# Side-chain determinants of a computed minibinder interface on an anti-sigma factor antagonist

The most distinctive residue of this site is a serine at the start of a helix, next to an aspartate and a second serine and bordered by greasy side chains. The target is an anti-sigma factor antagonist from an Acidobacteriota bacterium, a member of a family commonly switched by serine phosphorylation. Structures and outcomes alike are computed, not measured: each binding change reflects how a structure prediction model rates that variant's interface.

Target sequence: MATVPVSSMKIEVRHERDVTVVVPVGSLVIGTPEQTMNDGITRLLGEGHSRLVVDLAEVKKIDSSGIETLLVACQRAREKGGDVRLARVAPRFQTLLEIAQLTDVLKIYPDVETAVKEFMLYTPQP

Starting binder sequence: MRSWEERLRERWMRNYEAFREEIRENLEEDDDDEDYEEEVARIYRHYARMFEIYLRLIRRERRRR

Here is the predicted structure of the unmutated complex.
Amino acid sequence: MATVPVSSMKIEVRHERDVTVVVPVGSLVIGTPEQTMNDGITRLLGEGHSRLVVDLAEVKKIDSSGIETLLVACQRAREKGGDVRLARVAPRFQTLLEIAQLTDVLKIYPDVETAVKEFMLYTPQP
Amino acid sequence: MRSWEERLRERWMRNYEAFREEIRENLEEDDDDEDYEEEVARIYRHYARMFEIYLRLIRRERRRR
Repeated sequence: MATVPVSSMKIEVRHERDVTVVVPVGSLVIGTPEQTMNDGITRLLGEGHSRLVVDLAEVKKIDSSGIETLLVACQRAREKGGDVRLARVAPRFQTLLEIAQLTDVLKIYPDVETAVKEFMLYTPQP
Repeated sequence: MRSWEERLRERWMRNYEAFREEIRENLEEDDDDEDYEEEVARIYRHYARMFEIYLRLIRRERRRR
């Protein structure tokens, strides 16, 4: 039973075969939170995990810095042959992504299971 | 010469005001007018950087054909 208020952002990570699920908890905004996210992604990519699902269900707030962080993660993952996909995106966050026309590069799924399955359906590239 | 990249940039910049308004509406009760200009400048810088990243991603797709 954890009663500590969420005053900063943290990430939880789990692996489902060759797909890594990243769960930010809190606010994905400028400052320490975006730095925490960038550091976590850097570590995962360095360990060879480039097929990432970012589950946004526990994200309370996202600003322009947070959106940029997701795009940078996507760029870096694709440089390593993977991708970043989003799951459980709140409607107001999806509206932001649509206004910025980012949904054609940041794929959105209704749940984590669907996003993971979509990675599994692709034939591996050489 | 009007490139596909220039047309994309123009469309992207037309969306900036809507993006800025939506971002500001997602902030809680921030009525501090002293930070308004800094906030707007920050949003614009991030929006511009997002376009540069997006362009790199799209450029790779288009270069294939």

The serine is Ser64, between Asp63 and Ser65. The binder is a 65-residue pair of helices joined by a loop. In the starting design, helix 1 meets the target's Ala100 and Leu96 through Trp12, Phe19 and Ile23, while helix 2 covers Ile67, Leu71 and Val105 through Met50, Ile53 and Leu57. Every substitution below is in the binder, and each variant is compared with the best design so far.

## E22Y/M50Q

Glu22, on helix 1, lies against the target's Thr95, Leu96 and Ile99. Met50, on helix 2, sits among Ile67, Glu68 and Leu71. The E22Y/M50Q variant's engagement with the target likely fades, by a large margin, and the starting design stays in place. Neither new side chain is placed with confidence. Glutamine's polarity may suit the greasy surroundings of position 50 poorly, but the pair does not separate the two effects.

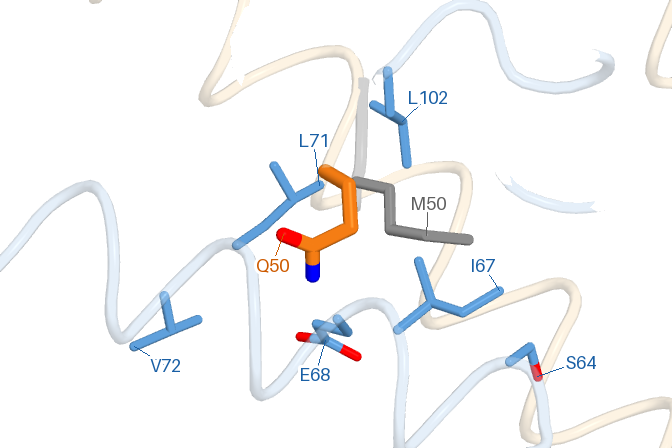
Close-up of M50Q laid onto the earlier design's pose, near the target's Ile67, Glu68 and Leu71 (old side chain gray, new one orange, target residues blue). Only one of the repeated predictions is pictured each time, with dashes for its possible hydrogen bonds; the text counts only contacts that most of the models share.

## E22D

Here Glu22 alone changes, from the same contacts with Thr95, Leu96 and Ile99. Carrying E22D, the complex with the target is predicted to be about as stable as the running best, which is retained. Asp22 still meets Leu96 and Ile99 but not Thr95, plausibly because its side chain is shorter. The charge is unchanged.

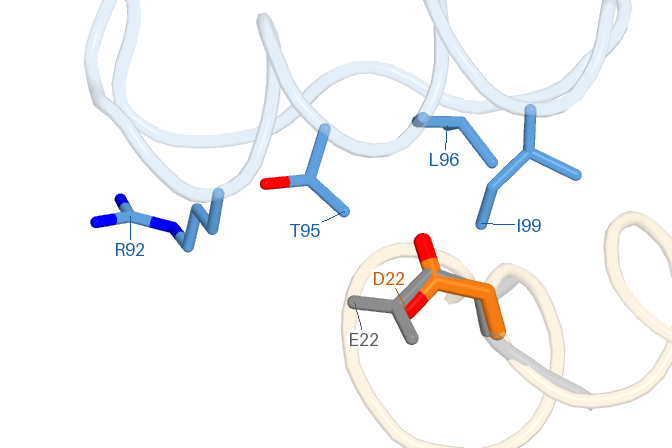
Close-up of E22D, with the target's Arg92, Thr95, Leu96 and Ile99.

## M50R

Met50 again starts from its contacts with Ile67, Glu68 and Leu71. The M50R substitution is predicted to reduce affinity for the target greatly, and it is not carried forward. Arg50 has no reliable position in the model. A likely reason is that a charged group is costly beside Ile67 and Leu71, even with the target's Glu68 close by.

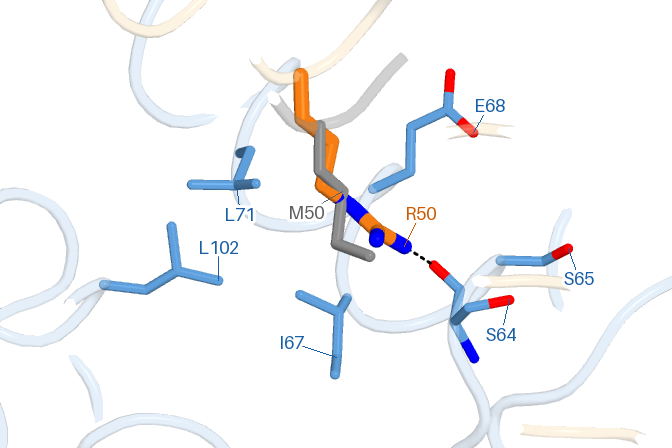
Close-up of M50R, with the target's Ile67, Glu68 and Leu71.

## N15R/I58M

Asn15, on helix 1, hydrogen-bonds to the backbone of the target's Ile99; Ile58, on helix 2, rests on Val105. Predicted binding change for N15R/I58M: essentially none, so the best design so far is kept. Arg15 keeps the bond to Ile99 and adds a hydrogen bond to Gln101, while Met58 has little left of the Val105 contact. His46 also gains a hydrogen bond to the backbone of Ser65. The gains and the loss may offset each other.

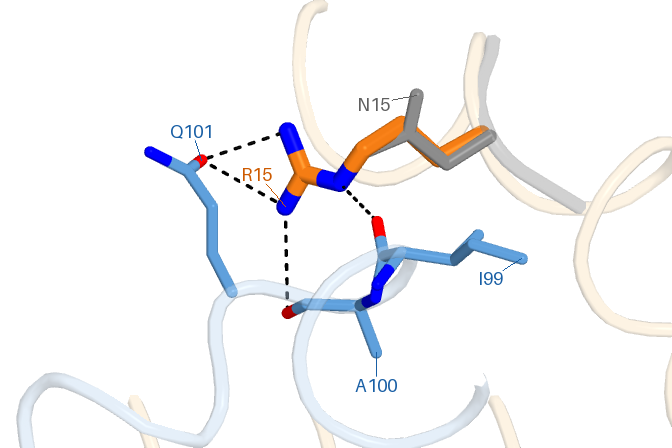
Close-up of N15R, with the target's Ile99, Ala100 and Gln101.

## F19L

Phe19, in the middle of helix 1, fills the space between the target's Ser64, Ile67 and Ala100. The F19L variant's engagement with the target likely fades, and the predicted drop is large; Phe19 stays. The model gives Leu19 no dependable placement. Leucine is greasy too, so the inference is that the size and flatness of the aromatic ring matter here.

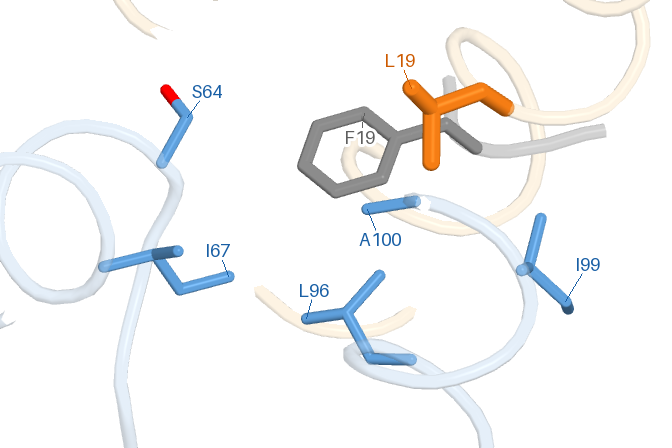
Close-up of F19L, with the target's Ser64, Ile67 and Ala100.

## Y47P

Tyr47, on helix 2, lies over the target's Ala100. Carrying Y47P, the complex with the target is predicted to be far less stable than the running best, which remains unchanged. Pro47 cannot be located confidently. Proline disfavors the middle of a helix, so the damage probably reaches beyond the lost tyrosine contact to the helix itself.

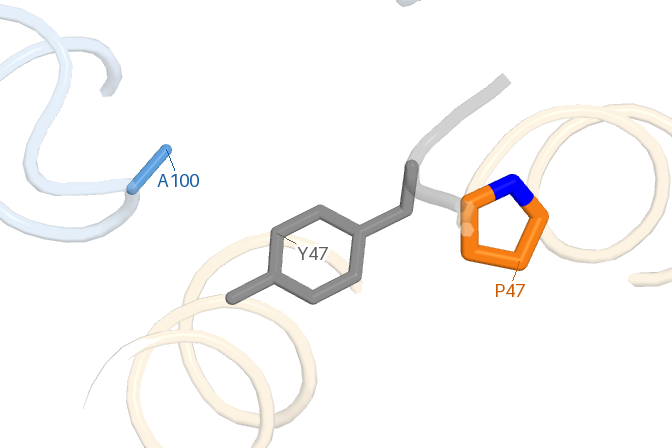
Close-up of Y47P, with the target's Ala100.

## F19W/L57Y

Phe19 touches Ser64, Ile67 and Ala100; Leu57, on helix 2, touches Gln75 and Val105. The F19W/L57Y pair is predicted to reduce affinity for the target, plainly but not drastically, and is set aside. Trp19 keeps Ser64 and Ala100 and reaches Leu96 and Ile99, but loses Ile67. Tyr57 trades Gln75 for Arg78, and the binder's Arg56 gains a hydrogen bond to Gln75. Tryptophan's extra bulk may fit less well, though either change could be responsible.

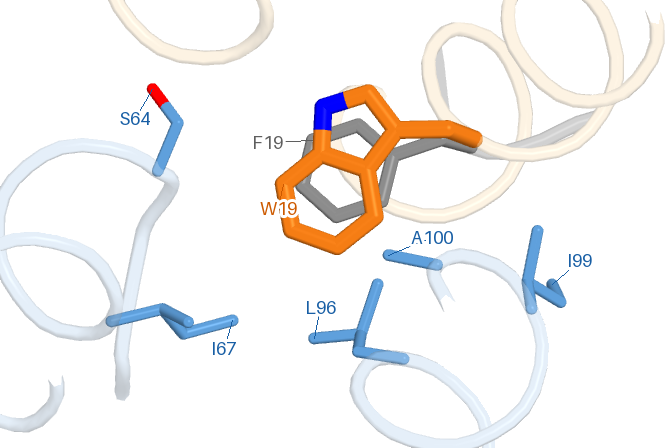
Close-up of F19W, with the target's Ser64, Ile67, Leu96, Ile99 and Ala100.

## W12M/E22L

Trp12, on helix 1, covers the target's Ala100 and Leu102, and Glu22 retains its place by Thr95, Leu96 and Ile99. Predicted binding change for W12M/E22L: none of note, and neither substitution is adopted. Met12 holds Ala100 and exchanges Leu102 for Gln101; Leu22 holds Thr95 and Leu96. Much of the greasy contact survives, which may be why the pair is tolerated.

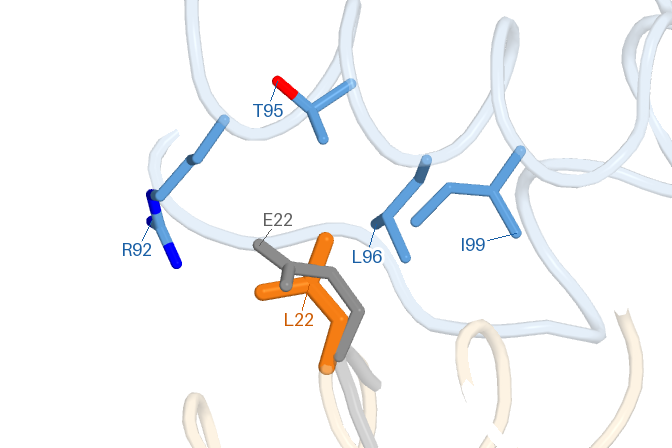
Close-up of E22L, with the target's Arg92, Thr95, Leu96 and Ile99.

## E22R

Glu22 changes alone once more, from its contacts with Thr95, Leu96 and Ile99. The E22R variant's engagement with the target likely intensifies, and it becomes the best design so far. Arg22 lies along Leu96 and Ile99, and His46 gains a hydrogen bond to the backbone of Ser65. Arginine's long carbon chain can cover greasy residues, but the contacts at position 22 do not by themselves explain the gain.

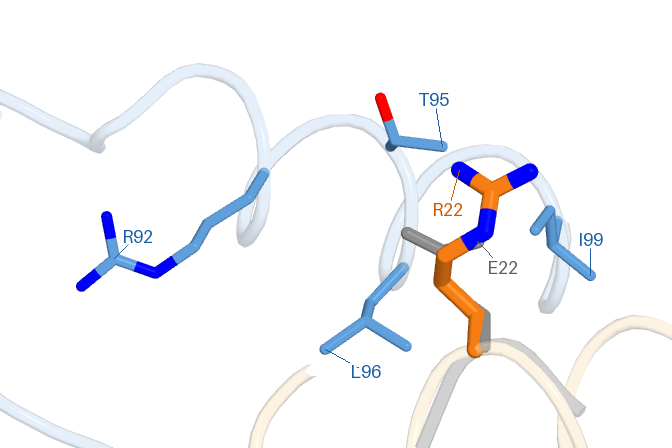
Close-up of E22R, with the target's Arg92, Thr95, Leu96 and Ile99.

## I23L/Y54L

Ile23, on helix 1, meets Asp63, Ser64 and Leu96. Tyr54, on helix 2, meets Leu102 and Val105 and hydrogen-bonds to Asp104. Carrying I23L/Y54L, the complex with the target is predicted to be more stable than the running best, and both substitutions are carried forward. Leu23 keeps all three contacts. Leu54 gives up Asp104, keeps Leu102 and Val105, and adds Gln101. Leu8 gains a backbone hydrogen bond to Gln101, while Phe19 loses Ser64. A greasy side chain plausibly suits Leu102 and Val105, but the pair cannot be split.

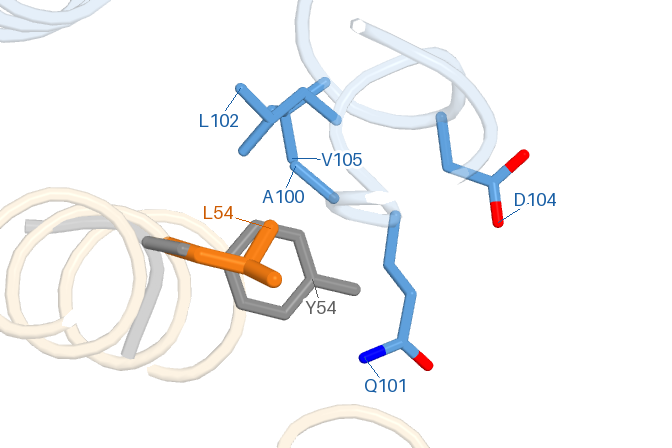
Close-up of Y54L, with the target's Gln101, Leu102, Asp104 and Val105.

## W12H/D31P

By now Trp12 only grazes the target's Gln101, and Asp31, in the loop between the helices, has no steady contact. The W12H/D31P pair is predicted to enhance affinity for the target, and it becomes the best design so far. His12 lies against Ala100 and hydrogen-bonds to its backbone. Arg11 now reaches Gln101 and Arg60 reaches Arg78, while Leu8, Met50 and Leu54 each lose a contact. Pro31 still touches nothing; it may stiffen the loop, and its share of the gain is unknown.

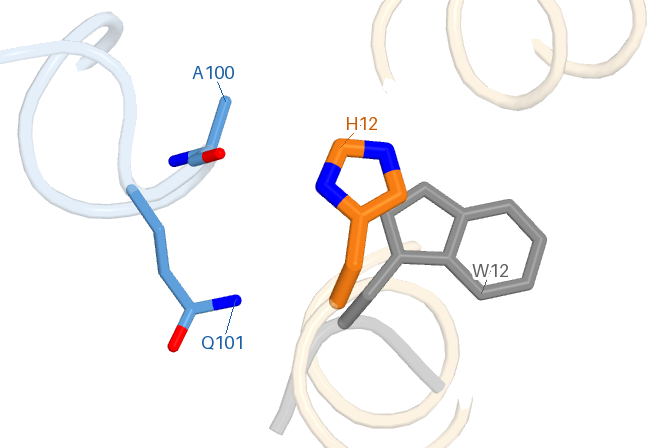
Close-up of W12H, with the target's Ala100 and Gln101.

## E25A/N26Q

Glu25, on helix 1, has no steady contact; neighboring Asn26 lies against the target's Arg92 and hydrogen-bonds to its backbone. Predicted binding change for E25A/N26Q: a clear decrease, so both original residues stay. Gln26 bonds to the backbone of Ile62 instead, and touches Arg92 and Phe93. Losing the bond at Arg92 may matter, but so may removing Glu25's charge.

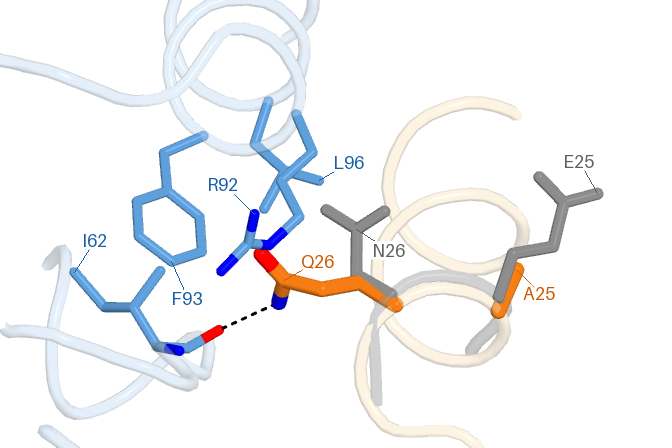
Close-up of N26Q and E25A, with the target's Ile62, Arg92 and Phe93.

## R56Q

Arg56, on helix 2, makes only a marginal contact with the target's Gln75. The R56Q variant's engagement with the target likely remains steady, and the best design so far keeps Arg56. Gln56 has the same marginal contact. With so little at stake, losing the charge appears to cost nothing.

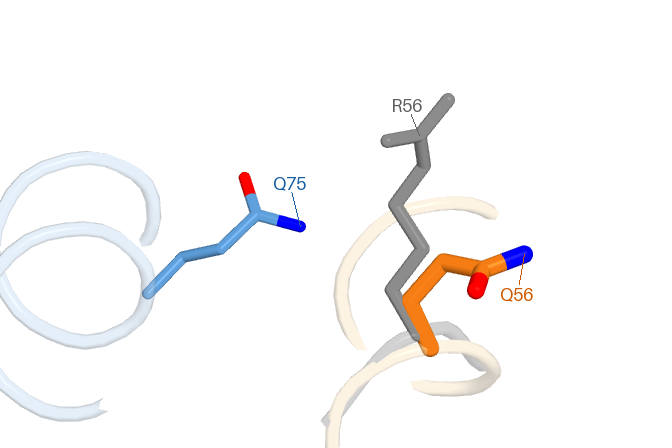
Close-up of R56Q, with the target's Gln75.

## F19I/R56H

Phe19 now touches Ser64, Ile67, Leu96 and Ala100, and Arg56 still skims Gln75. Carrying F19I/R56H, the complex with the target is predicted to be far less stable than the running best, and neither substitution is kept. Both new side chains lack a trustworthy position. Loss of the aromatic ring at position 19 is the likelier cause, although R56H is not tested alone.

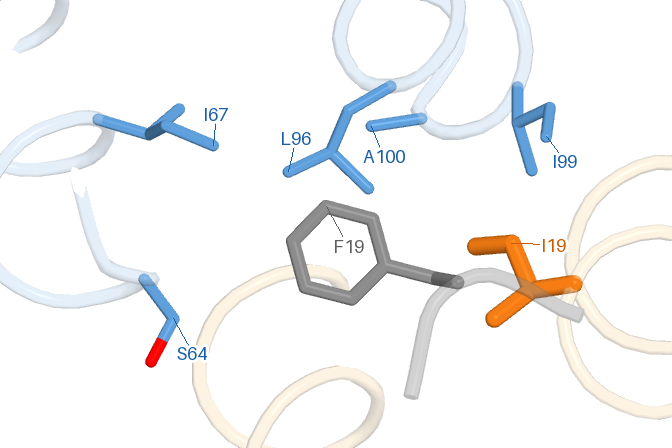
Close-up of F19I, with the target's Ser64, Ile67, Leu96 and Ala100.

## E25A/M50I

Glu25 has no steady contact, while Met50 now fits against Ser64, Ile67 and Leu71. The E25A/M50I pair is predicted to reduce affinity for the target severely, and it is dropped. The model settles on no clear pose for either residue. Isoleucine is greasy but shorter than methionine, so reach may matter; E25A clouds the reading.

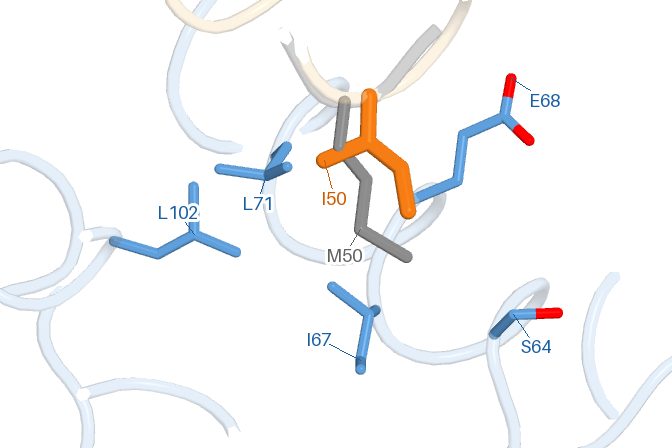
Close-up of M50I, with the target's Ser64, Ile67 and Leu71.

## R56Y/E61P

Arg56 brushes Gln75, and Glu61, near the end of helix 2, forms a salt bridge with the target's Arg78. Predicted binding change for R56Y/E61P: about none, and the best design so far stands. Tyr56 meets Gln75 and Glu79, with a hydrogen bond to Glu79. Pro61 has no steady contact, and Arg60 loses its hold on Arg78. The new contacts may compensate for those lost.

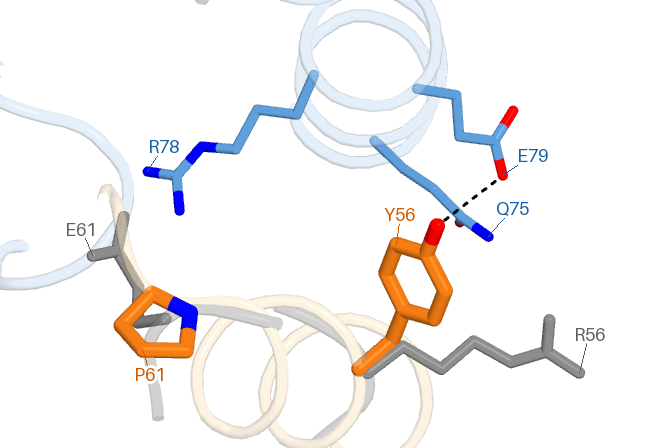
Close-up of R56Y and E61P, with the target's Gln75, Arg78 and Glu79.

## E25A/I53T

Glu25 is again without steady contact, and Ile53, on helix 2, leans on the target's Leu71. The E25A/I53T variant's engagement with the target likely fades, with a large predicted loss, and the best design so far is unchanged. Neither new residue is confidently placed. Threonine is smaller and more polar than isoleucine, which may weaken the contact with Leu71, but E25A could contribute.

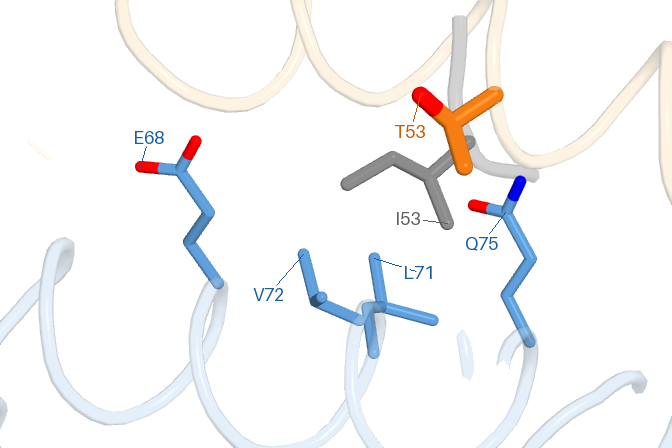
Close-up of I53T, with the target's Glu68, Leu71, Val72 and Gln75.

## The final design

The overall best is the W12H/D31P variant, which also carries E22R, I23L and Y54L. It is predicted to bind far better than the starting design.

Final binder sequence: MRSWEERLRERHMRNYEAFRERLRENLEEDPDDEDYEEEVARIYRHYARMFEILLRLIRRERRRR

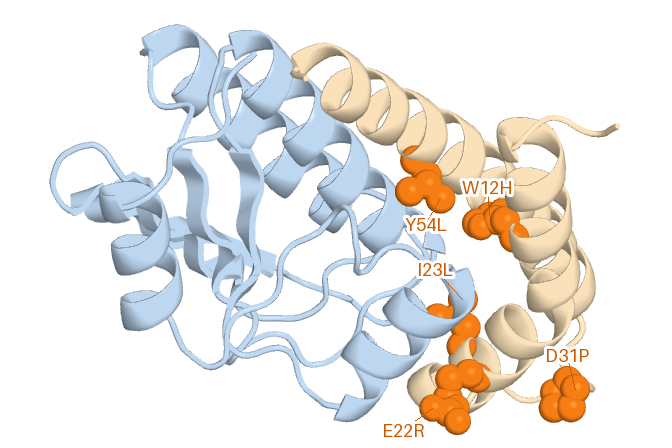
The whole final complex, target pale blue and binder pale orange, with side chains that differ from the start as orange spheres.

## What this target wants from a binder

The predictions favor a greasy core with polar contacts around it. Position 19 carries much of the interface and wants phenylalanine, against Ser64, Ile67, Leu96 and Ala100: leucine alone is predicted to be very damaging, and isoleucine and tryptophan also fare worse, though in pairs. Position 50 wants methionine beside Ile67 and Leu71. Arginine alone fails there, and glutamine and isoleucine fail in company. Position 53 probably wants a greasy residue, and leucines at 23 and 54 arrive with a joint gain.

At the edges, position 22 is permissive, with arginine the favored choice. Histidine at 12 and asparagine at 26 can bond to the target's backbone, at Ala100 and Arg92, though neither residue's effect is isolated. Position 56 tolerates glutamine, and tyrosine when paired with E61P.

The clearest things to avoid are proline at position 47, in the middle of helix 2, and charge at position 50. Removing Glu25 also calls for caution: all three variants with E25A are predicted to be worse, but each carries a second change.